Swaps in a minibinder against a DjlA N-terminal domain protein

The target is the co-chaperone DjlA N-terminal domain-containing protein from a Caldilineaceae bacterium.

Target sequence: MTVHLRTPREAFAAVAWLVCSADKSGSSAEFRFLYEQVQELAIFQGCDRVEFQQLLGTTFSKLFQALPTGELTIPEDQVKSLIAEIRALLSPELQVEAYKMAEALAAVDTVCAVEATILARLRDGLAIDEARLMAL

Starting binder: PSEERLVRRLRRLGRRLAKNGPNPPEVAFFLVVILFYVRRRIRRNGEDADEVLDKFFSEEIEEKLVEILEEKGPDEAQDYFEDLFA

Here is the predicted structure of the unmutated complex.
């Protein structure tokens, strides 16, 4: 699966999509929380909440259109391909920050099994280990 | 399968909101909000997917969603949509 992500901002939006698509309701509160997680990062300097919503909309639309017809959940093998595309757009430091954003978003509610699986996929695909998490 | 029917209804609604043209970012964001909300509703408590889809994708509701999105924007359209499920 190739979604044609172009920027680090889009890579972050794709990470958010993986978590939201697992079991989140997509409420206004969840999207505000997501914005609060990323607004201090240098790559989001100058990005206000409206621009962030537009980023989510365009990125999520690309991801939805890339799904097999009639599917709402990205197939497991395509999750790995998407994470590889995300990794290629992010510096090692931003890979850790994107994972922390995903972890925080999943933890808004009790983390379910589907969300835990997505987080494990992100750790594997971004090569996140305990040393990298602790170094920041 | 219920998720396939949801996808078809959303693609139809998206074409209607975009007047059969490319989806602008605000329409794209709104469609995603609907996708996640309806999917969670169908998965939760074993609700009947056909009833959920028929209730919330009627002609009257779709017409109202188009109106609100065009006149007020995605935040207001989302509020309207969430109130329908309240």
């Amino acid at each position: 699966m190739t979604v044609h992500l172009r920027t680090p901002r889009e890579a972050f939006a794709a990470v958010a999509w993986l978590v939201c698509s697992a079991d989140k309701s997509g409420s206004s509160a969840e999207f505000r929380f997501l914005y609060e997680q990323v607004q201090e990062l240098a790559i989001f300097q100058g990005c206000d909440r409206v621009e962030f919503q537009q980023l989510l909309g365009t990125t999520f639309s690309k991801l939805f259109q890339a799904l097999p017809t009639g599917e709402l959940t990205i197939p497991e093998d395509q999750v790995k391909s998407l994470i590889a595309e995300i990794r290629a757009l992010l510096s090692p430091e931003l890979q850790v920050e994107a994972y922390k954003m995903a972890e925080a978003l999943a933890a808004v509610d009790t983390v379910c099994a589907v969300e835990a699986t997505i987080l494990a996929r992100l750790r594997d695909g971004l090569a996140i280990d305990e040393a990298r998490l602790m170094a920041l | 399968p219920s998720e396939e029917r949801l996808v078809r209804r959303l693609r139809r609604l998206g074409r209607r909101l975009a007047k059969n043209g490319p989806n602008p970012p605000e329409v794209a964001f709104f469609l995603v909000v609907i996708l996640f909300y309806v999917r969670r509703r169908i998965r939760r408590n074993g609700e009947d997917a056909d009833e959920v889809l028929d209730k919330f994708f009627s002609e009257e509701i779709e017409e109202k969603l188009v109106e609100i999105l065009e006149e007020k924007g995605p935040d207001e359209a989302q509020d309207y949509f969430e109130d329908l499920f309240a």

All structures and binding outcomes here are computed predictions, not assay measurements.

The first variant applies E3->R + F36->T + R39->P to the starting binder. E3, in helix 1, touches target L72. In helix 2, F36 lies against target W17, C20, S21, G26 and F60, and R39 hydrogen-bonds to the backbone of target C20 and S21. The variant is predicted to impair binding. It has no reliable pose; proline probably disrupts the helix, and threonine may underfill the phenylalanine site.

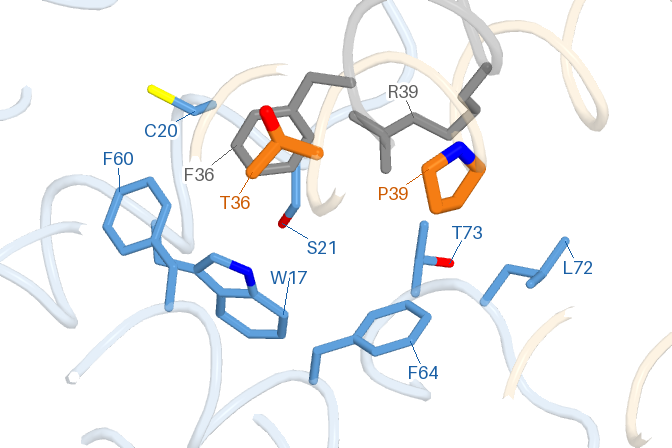
F36->T and R39->P near target W17, C20, S21 and F60, with old side chains gray, new ones orange and target residues blue. Only one of the repeated predictions is pictured each time, with dashes for its possible hydrogen bonds; the text counts only contacts that most of the models share.

A28->Q + I61->V changes a helix 2 alanine resting on target G57 and a helix 4 residue with no lasting target contact. This ranks better and becomes the parent, the design that receives subsequent swaps. Q28 keeps target G57 and also reaches S61. That added reach plausibly helps, though an effect of V61 within the binder cannot be excluded.

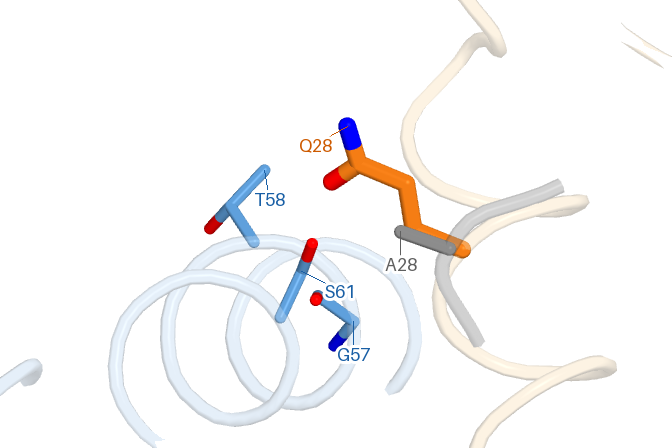
A28->Q beside target G57, T58 and S61.

R11->K + R39->Y + R44->S replaces three arginines: R11 in helix 1 touches target F64, R39 bonds to the target backbone, and R44 in helix 2 forms a salt bridge with target D23. The result is a large predicted loss. No dependable complex emerges. Tyrosine probably cannot reproduce arginine's hydrogen bonds, and serine cannot supply the salt bridge.

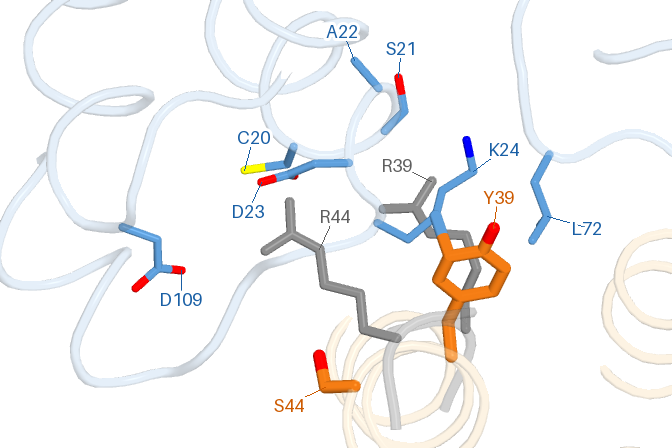
R39->Y and R44->S near target C20, S21 and D23.

E26->Q + R39->Q + R44->N puts neutral amides at the same two helix 2 arginines and at E26, which grazes target Q54 from the other end of that helix. The variant ranks worse than the parent. Its placement is uncertain, but since amides can still donate hydrogen bonds, arginine's charge or length may be what is missing.

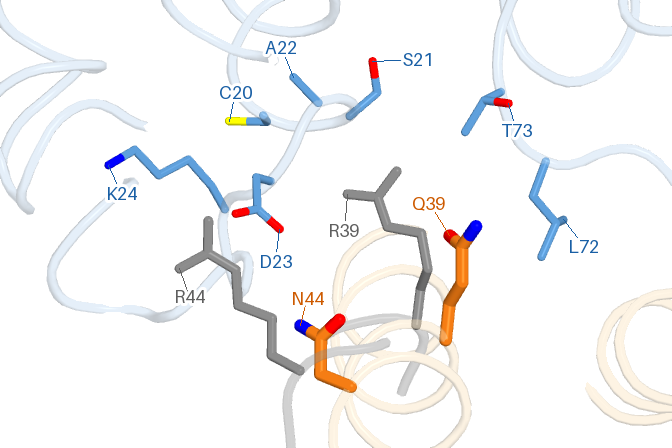
R39->Q and R44->N with target C20, S21, D23 and L72.

V7->Y + V32->L enlarges two valines. V7, in helix 1, sits against target F64, G70 and L72, and V32, in helix 2, against target F60. The pair is expected to hurt. The binder finds no convincing pose, perhaps because one or both larger side chains crowd the interface.

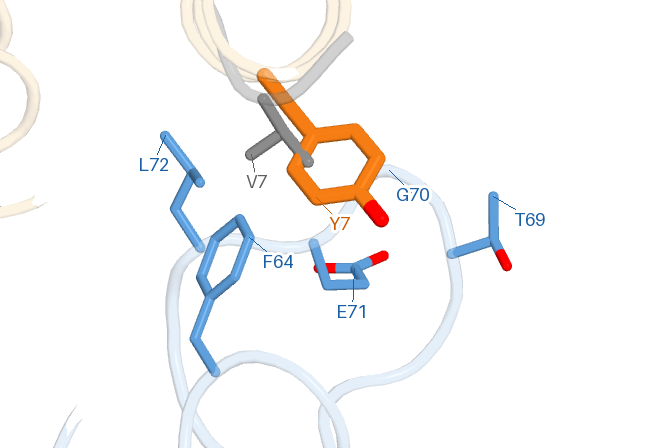
V7->Y beside target F64, G70 and L72.

In V32->P + R40->L + E82->D, V32 again starts on target F60. R40, in helix 2, touches target S25 and pairs with target D109, while E82, in helix 5, bonds to the backbone of target S28. The combination is predicted to be strongly deleterious. There is no trustworthy pose, but a mid-helix proline is a likely cause, possibly compounded by the lost salt bridge.

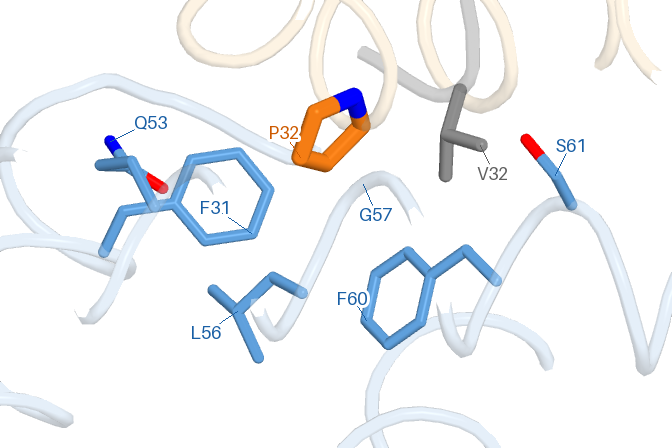
V32->P facing target G57, F60 and S61.

R39->K + E82->K alters the arginine bonded to the backbone of target C20 and S21, and the glutamate bonded to that of target S28. The swaps are predicted to be neutral, and the parent stays. K39 retains the bond to target S21 and contact with L72, while K82 only brushes target G26 and S27. A long cationic donor seems sufficient at 39, and the E82 bond looks dispensable.

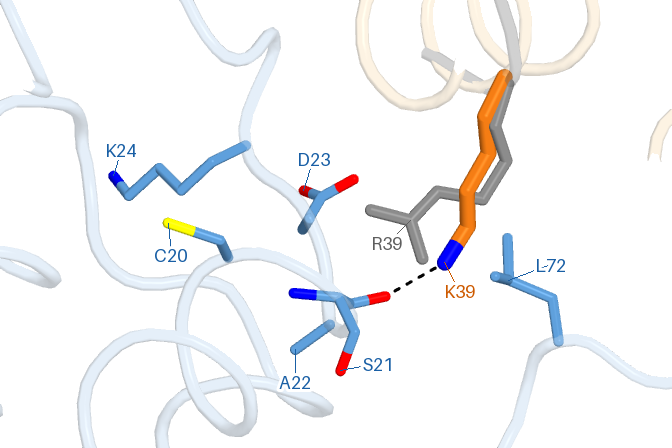
R39->K near target C20, S21 and L72.

E4->Q + V7->K + L10->V lies entirely in helix 1. On the target, E4 touches G70, V7 touches F64, G70 and L72, and L10 touches F64. This is predicted to improve binding, and all three swaps carry forward. Q4 stays on target G70, and K7 hydrogen-bonds to the backbone of target F64 and E71 while lying along G70 and L72. V10 loses steady contact, as do binder R11 with target F64 and Q28 with target S61; binder L6 gains target L72, and F36 gains target F64. Lysine's slender stem and charged tip may suit this exposed backbone better than valine or bulky tyrosine.

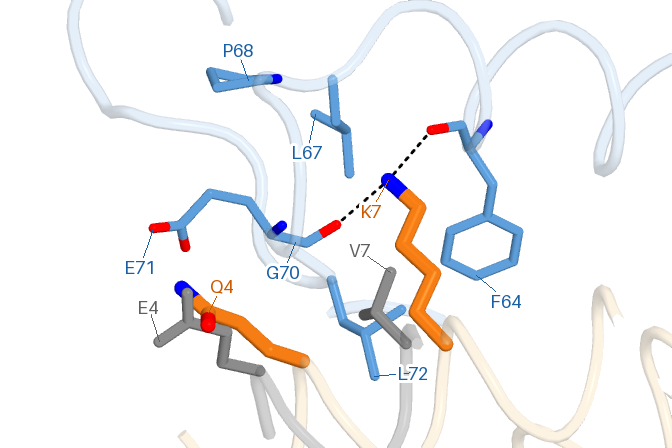
V7->K and E4->Q with target F64, G70, E71 and L72.

E26->Q + F29->Q + R40->K runs along helix 2. E26 skims target Q54, F29 nestles among target F31, Q53, L56 and G57, and R40 touches target S25. The variant ranks far worse. It cannot be placed with confidence; the likeliest cost is a polar amide replacing the ring on a largely nonpolar patch.

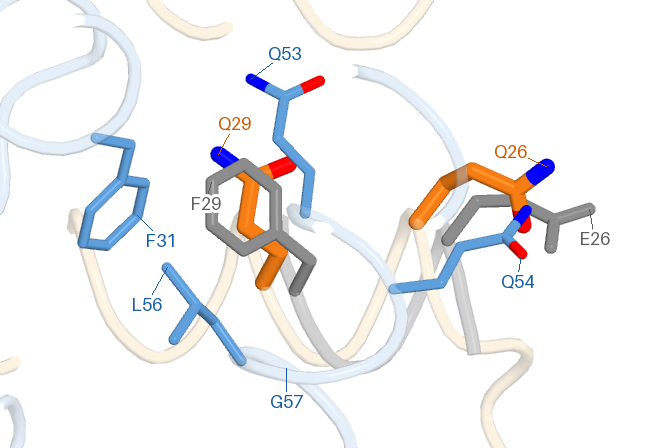
F29->Q and E26->Q near target F31, Q53, Q54 and L56.

F36->Q + Q78->H changes the ring lying among target C20, S21, G26, F31, F60 and F64, plus a helix 5 glutamine bonded to target S28. Binding is predicted to be severely impaired. No clear pose results. Glutamine, like threonine earlier, probably suits this aromatic cluster poorly, although H78 may share the blame.

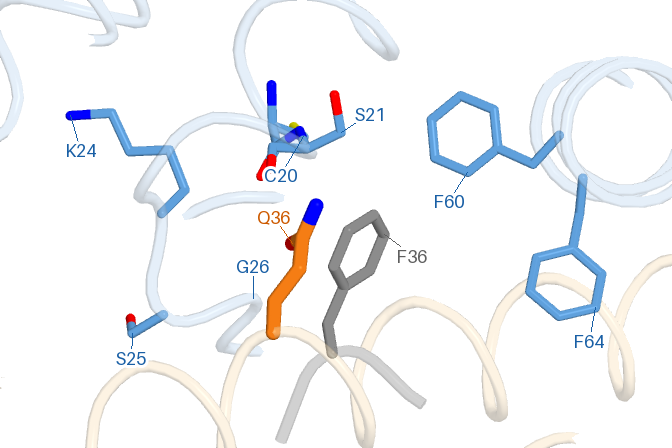
F36->Q among target C20, S21, F60 and F64.

E26->R + E82->Q removes two acids, one at the edge of target Q54 and the other bonded to target S28. This is a predicted gain and gives the new parent. R26 lies on target V50 and Q54 and hydrogen-bonds to Q53, despite the like charge of target R49 nearby. Q82 makes only glancing contacts. Binder Y37 gains a backbone-to-backbone bond with target S25, and R40 a salt bridge with target D109. Arginine's reach to the target helix probably outweighs the repulsion.

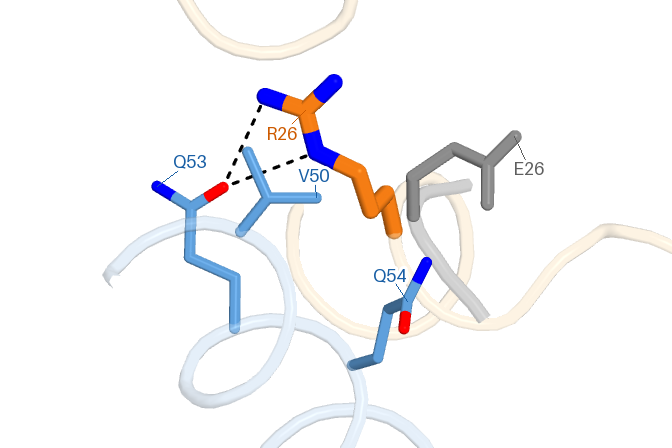
E26->R beside target V50, Q53 and Q54.

Q4->R + F29->Y + F36->M alters the contact with target G70 and both helix 2 rings that meet target F31, with F29 also on target L56 and F36 on target F60 and F64. The set is predicted to be beneficial and is kept. R4 stays on target G70, Y29 covers target F31, Q53 and L56, and M36 fits among target C20, S25, F31, F60 and F64. Binder V32 adds target S61, and R39 adds target L72. R26 is no longer close to target R49, and R40 loses target D109. The swaps preserve nonpolar packing, and flexible methionine may let the helix settle more closely.

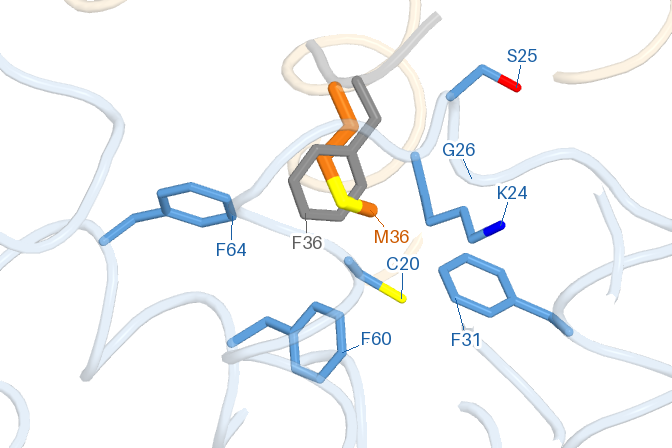
F36->M among target C20, F31, F60 and F64.

R26->E + Q28->H + Y37->R changes three helix 2 contacts: R26 with target V50, Q53 and Q54, Q28 with target G57, and the Y37 backbone with that of target S25. The variant is expected to hurt greatly. Its pose is unresolved. Giving up arginine's reach at 26 plausibly contributes, but the three effects cannot be separated.

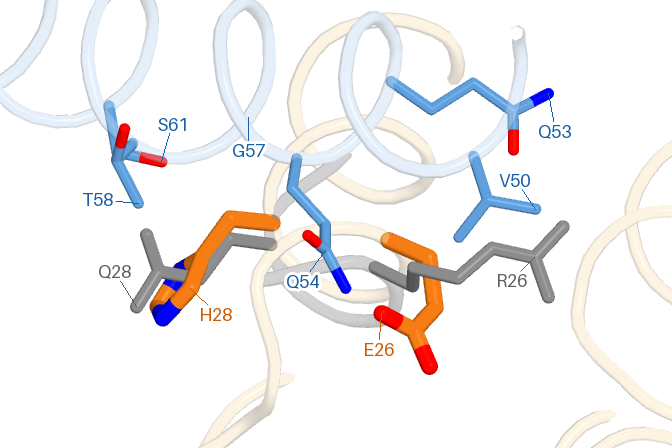
Q28->H and R26->E laid onto the parent's pose, near target V50, Q53, Q54 and G57.

P25->G + V32->S + R43->K spans helix 2. P25 rests on target Q54 and T58, V32 on target F60, S61 and F64, and R43 bonds to target T73 and the A22 backbone. A large predicted loss follows. G25 scarcely reaches target Q54, and K43 only skims target L72 and T73. S32 keeps target F60 and bonds to the G57 backbone. Contacts also shift elsewhere, with binder R4 and K7 losing some of their hold on the target loop from G70 to L72. The new contacts apparently cannot repay the lost packing and arginine bonds.

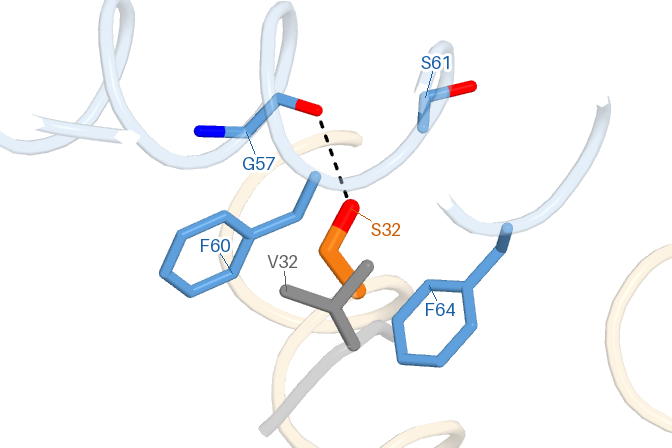
V32->S beside target G57, F60, S61 and F64.

R39->N + R40->K replaces adjacent arginines. In this parent, R39 bonds to the backbone of target C20, S21, K24 and L72, and R40 holds target D23 by a salt bridge and a backbone bond. The variant ranks worse. N39 merely touches target L72, while K40 takes over backbone bonds to target C20 and S21 without the salt bridge. Binder K7, P25 and R26 also lose contacts, though D79 gains a bond to target S28. Short, neutral asparagine probably cannot bridge the two target segments, and lysine seems to compensate only partly.

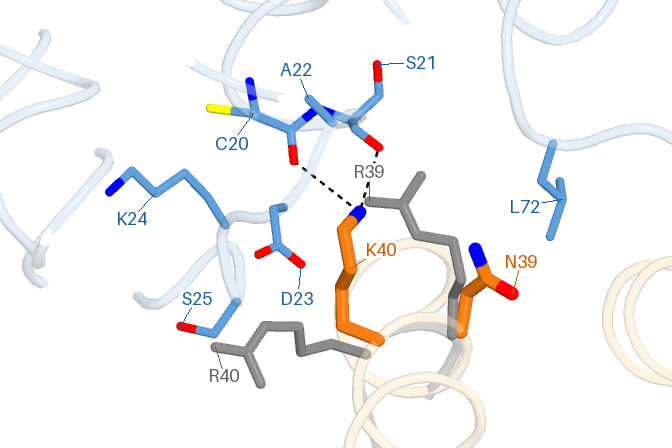
R40->K and R39->N with target C20, S21, D23 and L72.

In E3->Q + R26->F + Y37->F, E3 starts out bonded to the backbone of target L72, R26 to target Q53, and Y37, through its backbone, to target S25. The swaps are predicted to be highly deleterious. No reliable pose is found. Phenylalanine cannot make the side-chain bond of R26, which may matter; the contacts suggest no clear cost for Y37->F.

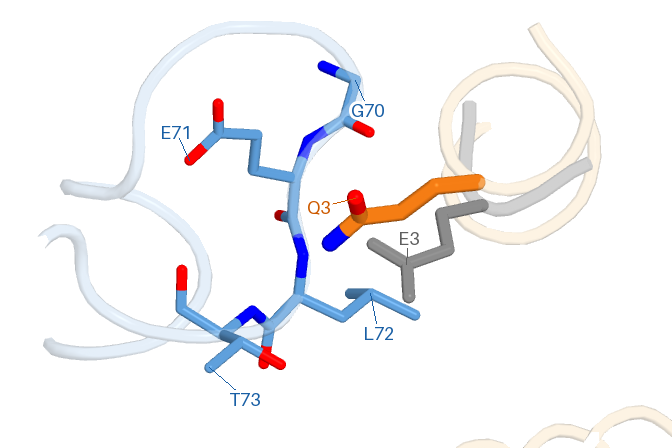
E3->Q laid onto the parent's pose, near target G70, E71, L72 and T73.

The best design overall carries E4->R + V7->K + L10->V + E26->R + A28->Q + F29->Y + F36->M + I61->V + E82->Q. It ranks far better than the start, and its interface is predicted with confidence.

Final binder: PSERRLKRRVRRLGRRLAKNGPNPPRVQYFLVVILMYVRRRIRRNGEDADEVLDKFFSEEVEEKLVEILEEKGPDEAQDYFQDLFA

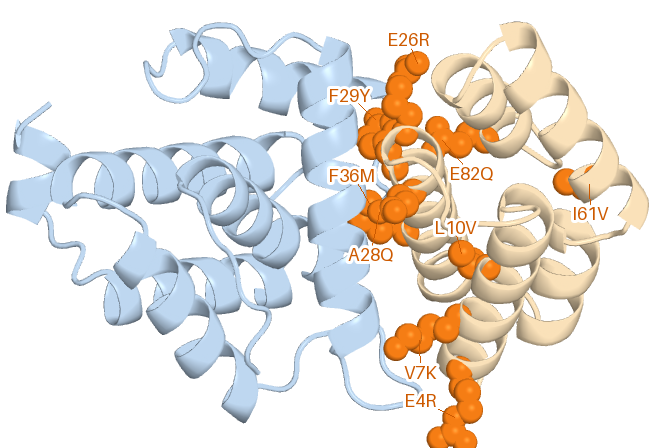
The final complex, with the target pale blue, the binder pale orange and side chains that differ from the start as orange spheres.

Because swaps always come in groups, the preferences of single positions are inferences. The predictions favor a nonpolar center on binder helix 2, facing target F31, L56, F60 and F64: an aromatic ring at 29, compact valine at 32, and methionine or phenylalanine at 36.

Around that center they favor long hydrogen-bond donors. Arginine, or possibly lysine, at 39 and arginines at 40, 43 and 44 engage the target from C20 to S25, along with L72 and T73. Lysine at 7 reaches the backbone of target F64 and E71, while arginine at 26 and glutamine at 28 meet the target helix from V50 to G57. Binder E3, P25, D75 and Q78 keep supporting contacts, and positions 4 and 82 appear tolerant.

The predictions disfavor proline within the body of helix 2, small or amide-bearing polar residues at 29, 32 or 36, added bulk at 7 and 32 together, and loss of the long, positively charged side chains at 26 and 39.